# A nanobody at the surface of an HD domain protein

The target is an HD domain-containing protein from Bacillota, possibly one domain of a longer chain. The site spans several helices and adjoining loops, mixing charged, polar and hydrophobic side chains.

Target sequence: MDDSSYSRQQLDDLFLKMIAYYAGDPKRIQHFTKVHSYARIIGVGEEMDAASLFILEAAAYTHDIGIKPAEEKYGSSDGKLQEQEGPIVAQKMLSELGFENYIIDRICYLIGHHHTYDNVEGLDYQVLIEADFLVNLYEDDINRNGIESAYKNIFRTDTGKRIFEEMFFGESEKS

Starting nanobody: DVQLQASGGGSVQAGGSLRLSCVASQNVDSFRLIGWYRQVPGSQRERVALILGLVEDYAGSVEGRFTISRDNAKNSIYLQMNNLKPEDSAVYYCRAGDNPSYWGQGTQVTVSS

Structure prediction before any mutation:
């Protein structure tokens, strides 16, 4: 029996659970769907092992889970409040879906640090940040100077950089 | 609920400077996105300056003249506007957050030639 087979069903169940969690918010649902797609393809391109890739894909779906409780409890979606509240909700959701504890611990760590860009430890963490920025740079309509700054300051993986260059620079601006 | 109060607008001659301030009712230092936008009557609201994470971004028409900053101790977002031009005349709005977003009420900037 193949663990990656089993893991795919858990990811699909998580995706459906996250859609229900953000029911009525298609902009949010589109956002974490796109982040997941970029995170997965960057993680594959960086040759991440199966466990790390599974953690990354699950974290990509759930990284913004803290927005809702932060708004409900504090009237704010400040990044620190999201990092505080997100792991609490994610722990419960992932446990109910049958994720193993050590996997849940890493996913919750990523959720609790997803707005922290210094001292990034682990390839899963770096890829999540890159995937989130690929989506946010477009969704927030960032101009050329902001695009160039993000490339220089945020992106580190070969695969993430290649995707970034194709999306935002074209061939003439590759470095 | 985060409430933003914008101020610092006014009338100034071309070539002058203004500093816009936006005071938040709650801590905004960890918002992934903060920014300033502007709107003239009959036009869409236009992005002027943003900070996204560690990334600063400016509209081409203001690059080199405007600077966005924040002071986390004062829960404040600033826009320093130098070498102002008549085409900079607009209502300026501060923003915190990206989804959801919180907006200031606006402050009028009028630049006379």

All structures and binding outcomes here come from a predictive model and are not measurements. Numbering runs sequentially along each chain, with no antibody scheme. Each trial modifies the current lead, meaning the best design so far.

## CDR1, CDR2 and the target's aromatic patch

Trial 1 makes G53E, and the modelled complex seems about as tightly bound. The binder's Gly53 only grazes target Tyr117 and Phe133, whereas glutamate rests against both and hydrogen bonds to Tyr117. It also brings negative charge near target Asp132, which may cancel the benefit. The starting design remains the current lead.

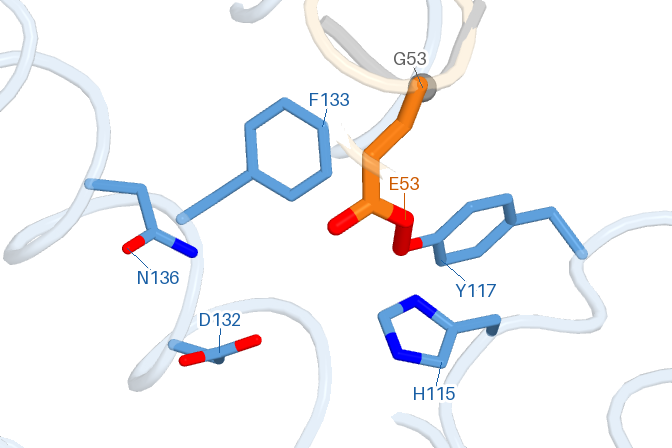
G53E beside target Tyr117, Asp132 and Phe133, with the old side chain gray, the new one orange and target residues blue. Each close-up shows one of several predicted models, with close polar atoms joined by dashes; the text follows the consensus of the predictions, so the two can differ.

Trial 2 combines R32H, L52Y and Y58L, which are predicted to be detrimental to binding. In the current lead, Arg32 forms a salt bridge with target Asp132, Leu52 fits against target Phe133, Asn136 and Ile142, and the Tyr58 backbone hydrogen bonds to target Asn143 and Asn145. The variant cannot be placed reliably. Histidine may lose the charge pairing and tyrosine may crowd the leucine's space, but neither is tested alone.

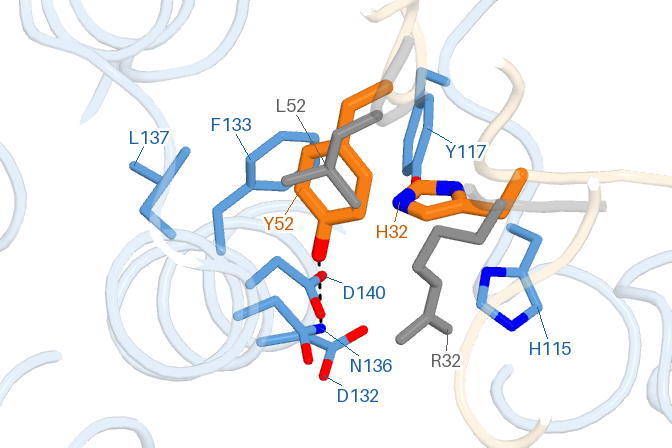
R32H and L52Y near target His115, Asp132, Phe133 and Asn136.

## CDR3 and the tip of CDR2

In trial 3, predicted affinity following D98E and P100R turns out higher. Binder residue 98 remains near the like charge of target Asp140, and Arg100 only brushes target Glu71 and Ser77, where proline sat snugly. Elsewhere, binder Val55 reaches target Phe133 and binder Asn99 and Tyr102 gain hydrogen bonds, while the binder's N terminus lets go of target Gly75. The contacts at the substituted positions do not explain the gain. Both substitutions are carried forward.

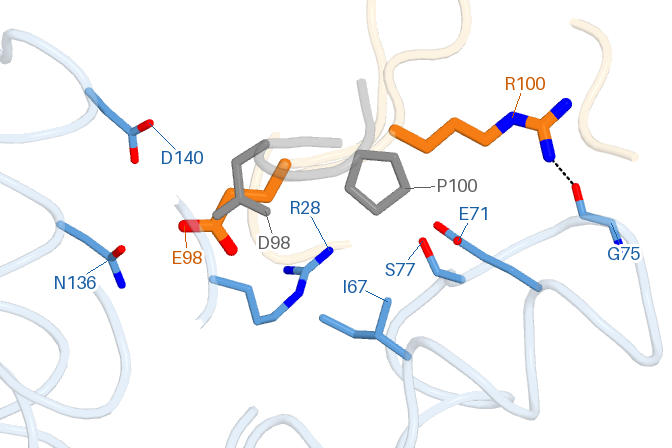
P100R and D98E with target Ile67, Glu71, Ser77 and Asp140.

After G53Y and G97K in trial 4, the binder is expected to lose affinity relative to the current lead. Its Gly53 in CDR2 hardly meets the target, and its Gly97 in CDR3 has no lasting contact. Both substitutions add bulk and restrict the backbone, but with no dependable pose, this trial cannot separate their effects.

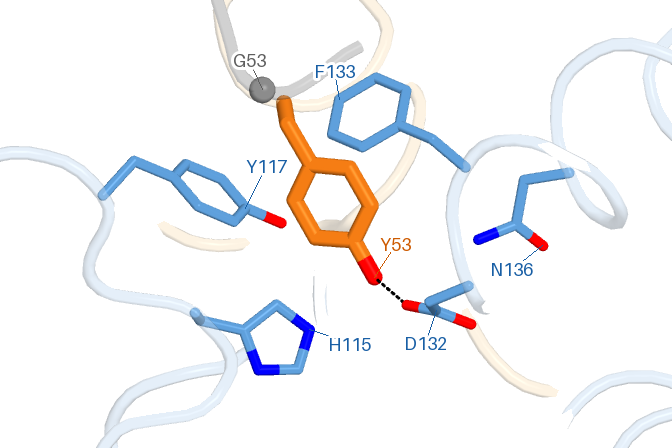
G53Y among target His115, Tyr117, Asp132 and Phe133.

Introduced in trial 5, V55W is a large setback for predicted binding. The binder's Val55 nestles against target Phe133, Gly146 and Ala150, where small residues let a helix approach closely. The variant's placement is uncertain, but tryptophan is probably too big for this space.

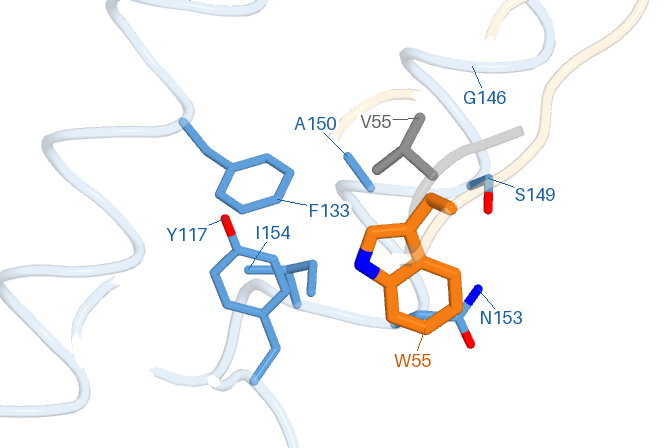
V55W beside target Phe133, Gly146, Ala150 and Ile154.

The binder bearing G97K alone, in trial 6, is predicted to engage the target less tightly than the current lead does. Glycine has no steady contact to lose, and no clear pose emerges for lysine, so contacts offer no explanation. This substitution could account for the loss in trial 4.

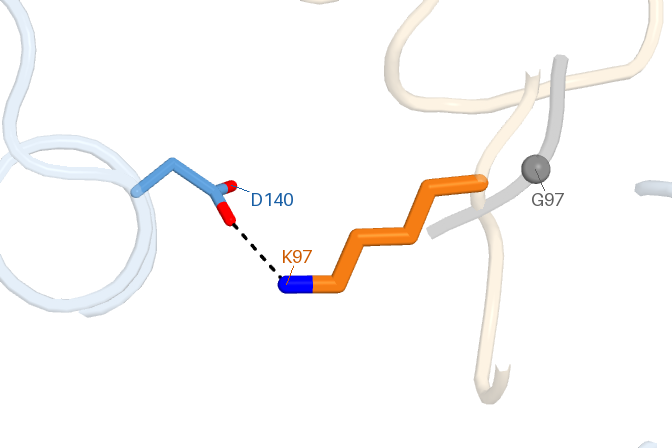
G97K with target Asp140.

## The far end of CDR2 and the CDR1 arginine

With D57L in trial 7, the modelled complex seems far more loosely bound. The binder's Asp57 hydrogen bonds to the backbone of target Asn143 and Gly146, and to the Asn143 side chain. A short carboxylate suits the exposed backbone amides near the start of a helix. Leucine's side chain cannot accept such bonds, a likely reason why no convincing pose is found.

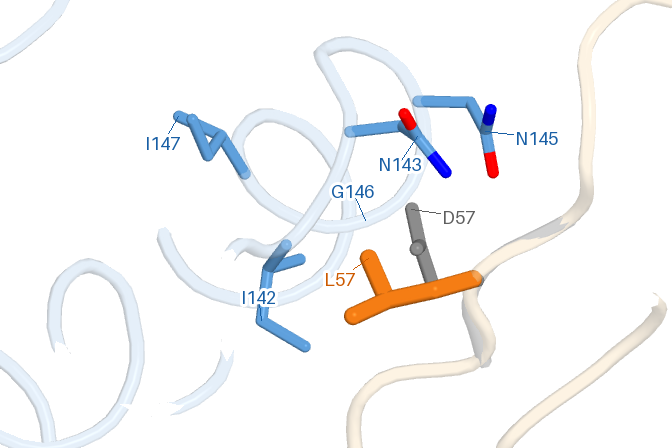
D57L laid onto the earlier design's pose, near target Ile142, Asn143 and Gly146.

Trial 8 brings together Q26I, D57T and R100K, predicted to be strongly detrimental. The binder's Gln26 and Arg100 make only glancing contacts in the current lead, so suspicion falls on the loss of its Asp57 network. That remains an inference, since the substitutions come together and the pose is unresolved.

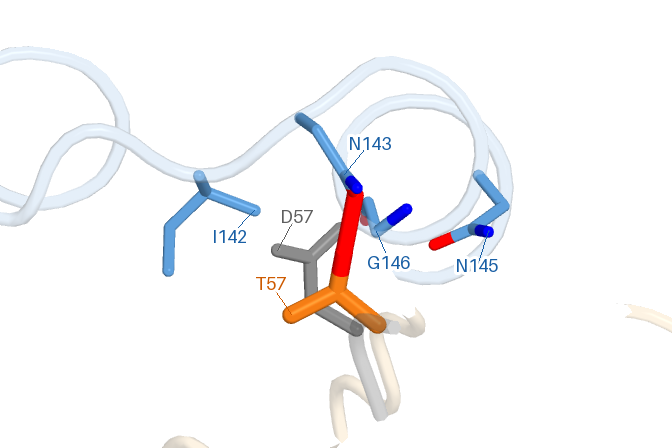
D57T near target Ile142, Asn143, Asn145 and Gly146.

In trial 9, computed affinity following D57I and Y58H turns out much lower. The binder's Tyr58 bonds through its backbone, which histidine could in principle still do, whereas isoleucine cannot replace the carboxylate of Asp57. The latter seems the likelier cause, though there is no trustworthy pose to check.

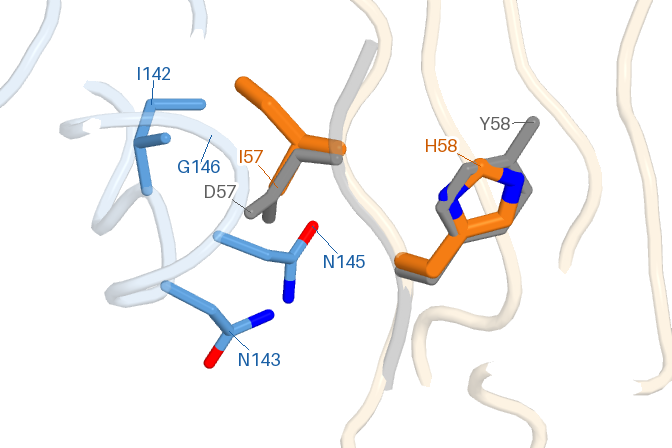
D57I and Y58H laid onto the earlier design's pose, beside target Asn143, Asn145 and Gly146.

After R32G and G53A in trial 10, the binder is expected to show a large loss in affinity. In the current lead, Arg32 lies against target His115, hydrogen bonds to Tyr117 and pairs with Asp132. Glycine removes the side chain responsible, which plausibly matters more than the methyl added at position 53. The variant has no settled placement.

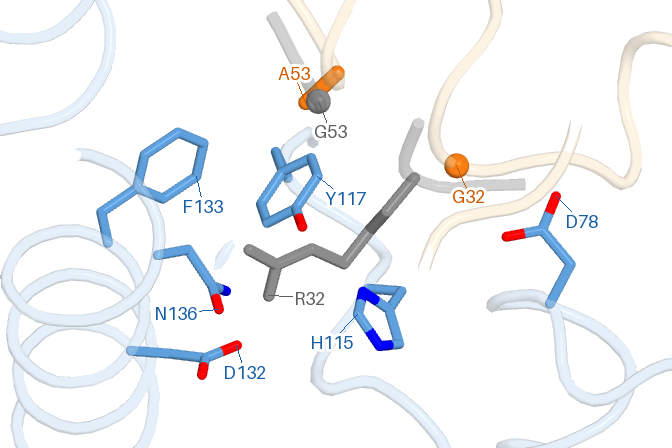
R32G and G53A with target His115, Tyr117, Asp132 and Phe133.

Introduced together in trial 11, D57Q and Y58S are a setback for predicted binding. Glutamine can hydrogen bond, but it is neutral and longer than aspartate, so it may fit poorly at target Asn143 and Gly146. Serine also removes an aromatic ring, and the uncertain pose leaves both explanations open.

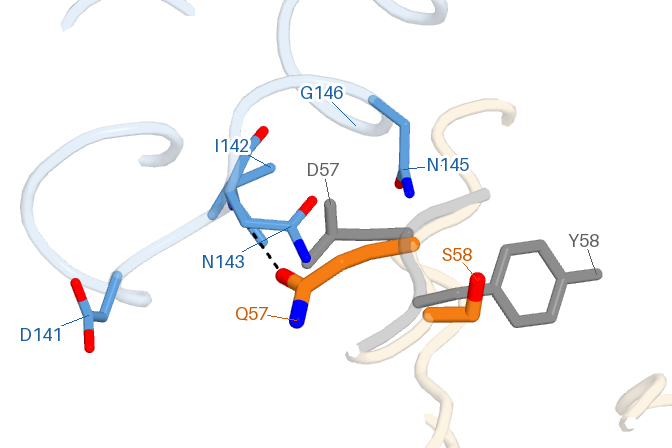
D57Q and Y58S near target Ile142, Asn143, Asn145 and Gly146.

The binder bearing R32H and L52D, in trial 12, is predicted to engage the target far less tightly. No reliable pose emerges. Histidine probably cannot keep arginine's salt bridge to target Asp132, and aspartate would put a charge against target Phe133 and Ile142, where leucine offered a hydrophobic surface.

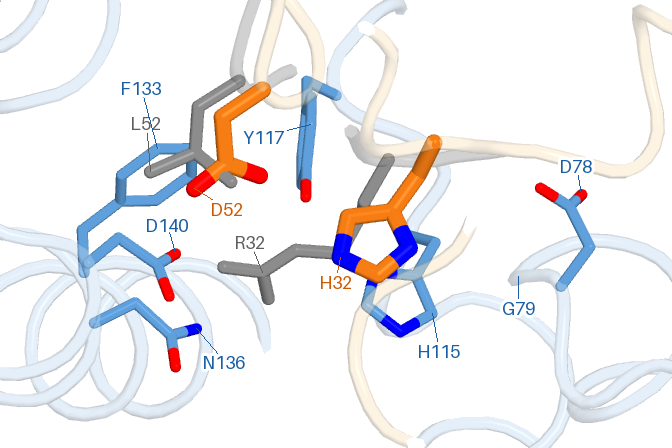
R32H and L52D among target His115, Tyr117, Phe133 and Asn136.

## The three loops across the site

With N99D in trial 13, the modelled complex seems more loosely bound. The binder's Asn99, in CDR3, hydrogen bonds to target Arg28 and touches Ile67. Aspartate might seem a natural partner for arginine, yet the variant cannot be positioned with confidence, and the contacts do not explain the loss.

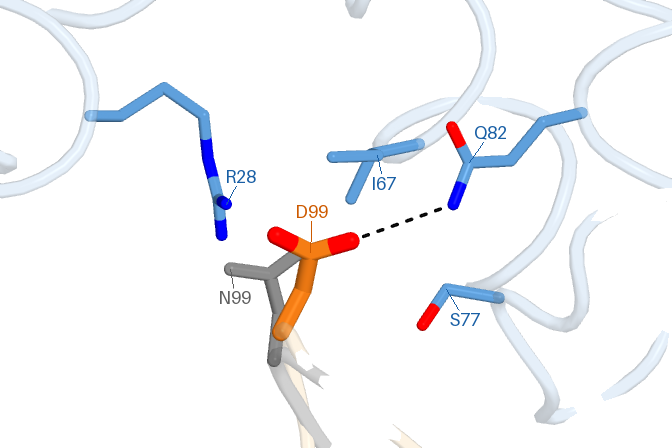
N99D beside target Arg28, Ile67, Ser77 and Gln82.

In trial 14, V55Q is predicted to be strongly detrimental to binding. Glutamine would bring a longer, polar side chain to valine's place against target Phe133, Gly146 and Ala150, although its pose is undetermined. Together with V55W, this suggests that the position needs something both compact and nonpolar.

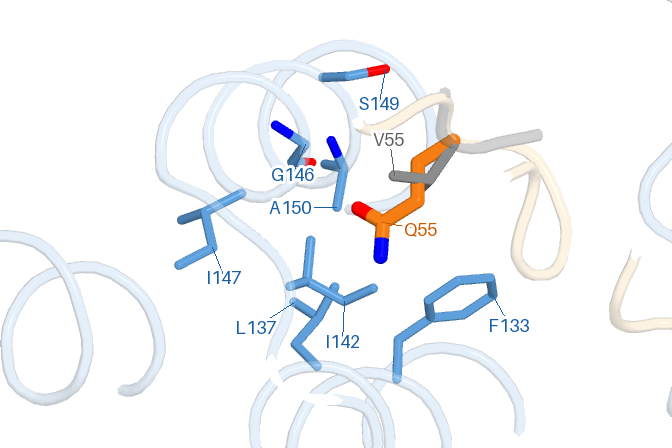
V55Q laid onto the earlier design's pose, near target Phe133, Gly146 and Ala150.

In trial 15, predicted affinity following G53Y, L54I and N99D turns out much higher. Where glycine made little contact, binder Tyr53 lies against target His115, Tyr117 and Phe133 and hydrogen bonds to Asp132. Binder Ile54 keeps leucine's contacts with target Tyr117 and Ile154. Binder Asp99 forms a salt bridge with target Arg28, despite the nearby target Asp25. Meanwhile, binder Arg32 leaves target His115 and Asp132 for a hydrogen bond to Asn136 and a salt bridge with Asp140.

Filling the aromatic patch without the charge repulsion of G53E is an attractive explanation, but no variant isolates the tyrosine. N99D alone was unfavorable, so it either depends on its companions or is outweighed by them. All three substitutions enter the current lead.

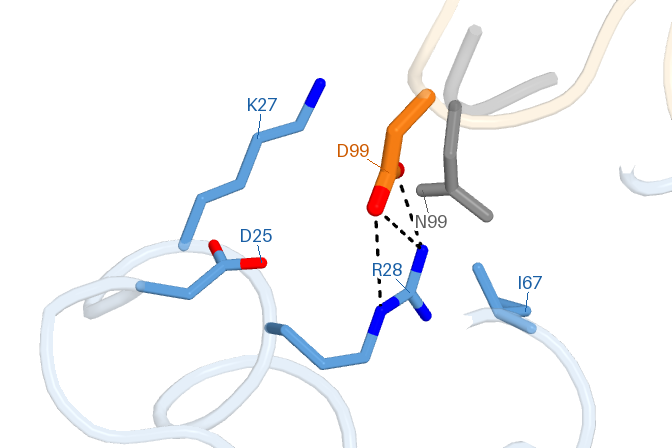
N99D with target Asp25, Lys27, Arg28 and Ile67.

After I34T in trial 16, the binder is expected to gain affinity over the current lead. Neither side chain at this CDR1 position steadily touches the target, so contacts do not explain the result. An indirect effect on loop shape is possible. The substitution is kept.

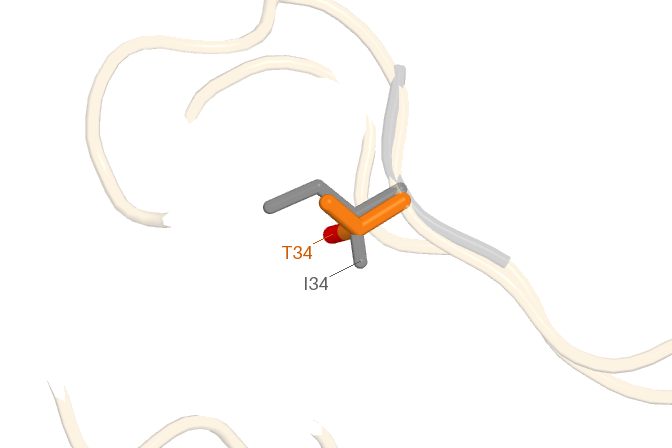
I34T, with no target residue close enough to be drawn.

Introduced into this updated lead in trial 17, G97K is a large setback for predicted binding. Unlike glycine, the binder's Lys97 forms a salt bridge with target Asp140, but it also approaches the positive target Lys27, and binder Glu98 loses contact with target Ile67. Repulsion or strain in CDR3 may outweigh the new bridge, consistent with trials 4 and 6.

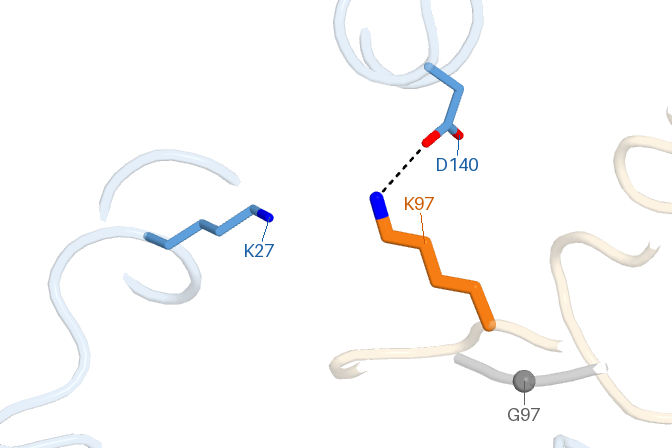
G97K near target Lys27 and Asp140.

The binder bearing D57G, in trial 18, is predicted to engage the target far less tightly than the current lead does. Glycine merely skims target Asn143, Asn145 and Gly146. The aspartate's hydrogen bonds vanish, as does the bond from the binder's Tyr58 backbone to target Asn143. Because glycine adds no bulk, the result points to the value of the carboxylate itself.

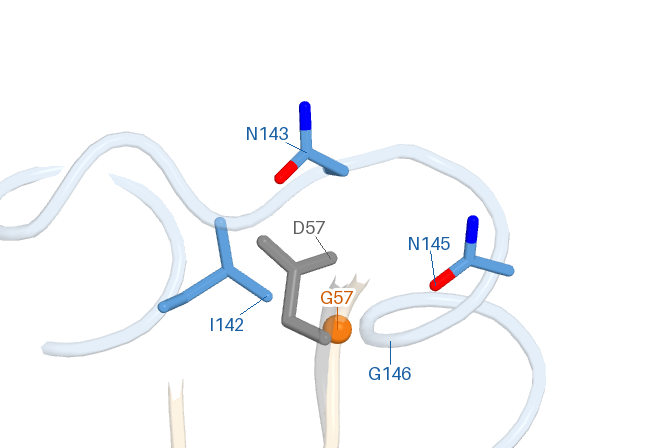
D57G beside target Ile142, Asn143, Asn145 and Gly146.

## The whole interface

The best design is the one from trial 16, carrying I34T, G53Y, L54I, D98E, N99D and P100R. It is predicted to bind far better than the starting nanobody, and its interface is modelled with confidence.

Final sequence: DVQLQASGGGSVQAGGSLRLSCVASQNVDSFRLTGWYRQVPGSQRERVALILYIVEDYAGSVEGRFTISRDNAKNSIYLQMNNLKPEDSAVYYCRAGEDRSYWGQGTQVTVSS

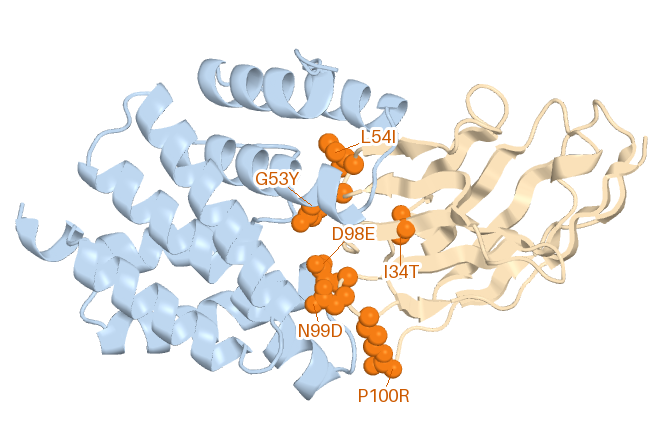
The final complex, with the target pale blue, the binder pale orange and side chains that differ from the start as orange spheres.

The predictions favor a binder anchored through CDR2. The clearest preferences are aspartate at position 57, bonding to target Asn143 and Gly146, and a compact, nonpolar valine at 55. Evidence from combined substitutions also supports leucine at 52, tyrosine at 53 and an aliphatic residue at 54 around target Tyr117 and Phe133, with arginine at CDR1 position 32 reaching a target carboxylate.

In CDR3, the favored design pairs binder Asp99 with target Arg28 and binder Arg100 with target Glu71, while binder Glu98 hydrogen bonds to target Gln82. These residues are supported only in combination. Threonine is preferred to isoleucine at binder position 34, without steady target contact.

The predictions disfavor replacing the binder's Asp57, putting a bulky or polar residue at 55 and placing lysine at 97, even when it gains a salt bridge. Less directly, they also argue against giving up its Arg32 or Leu52.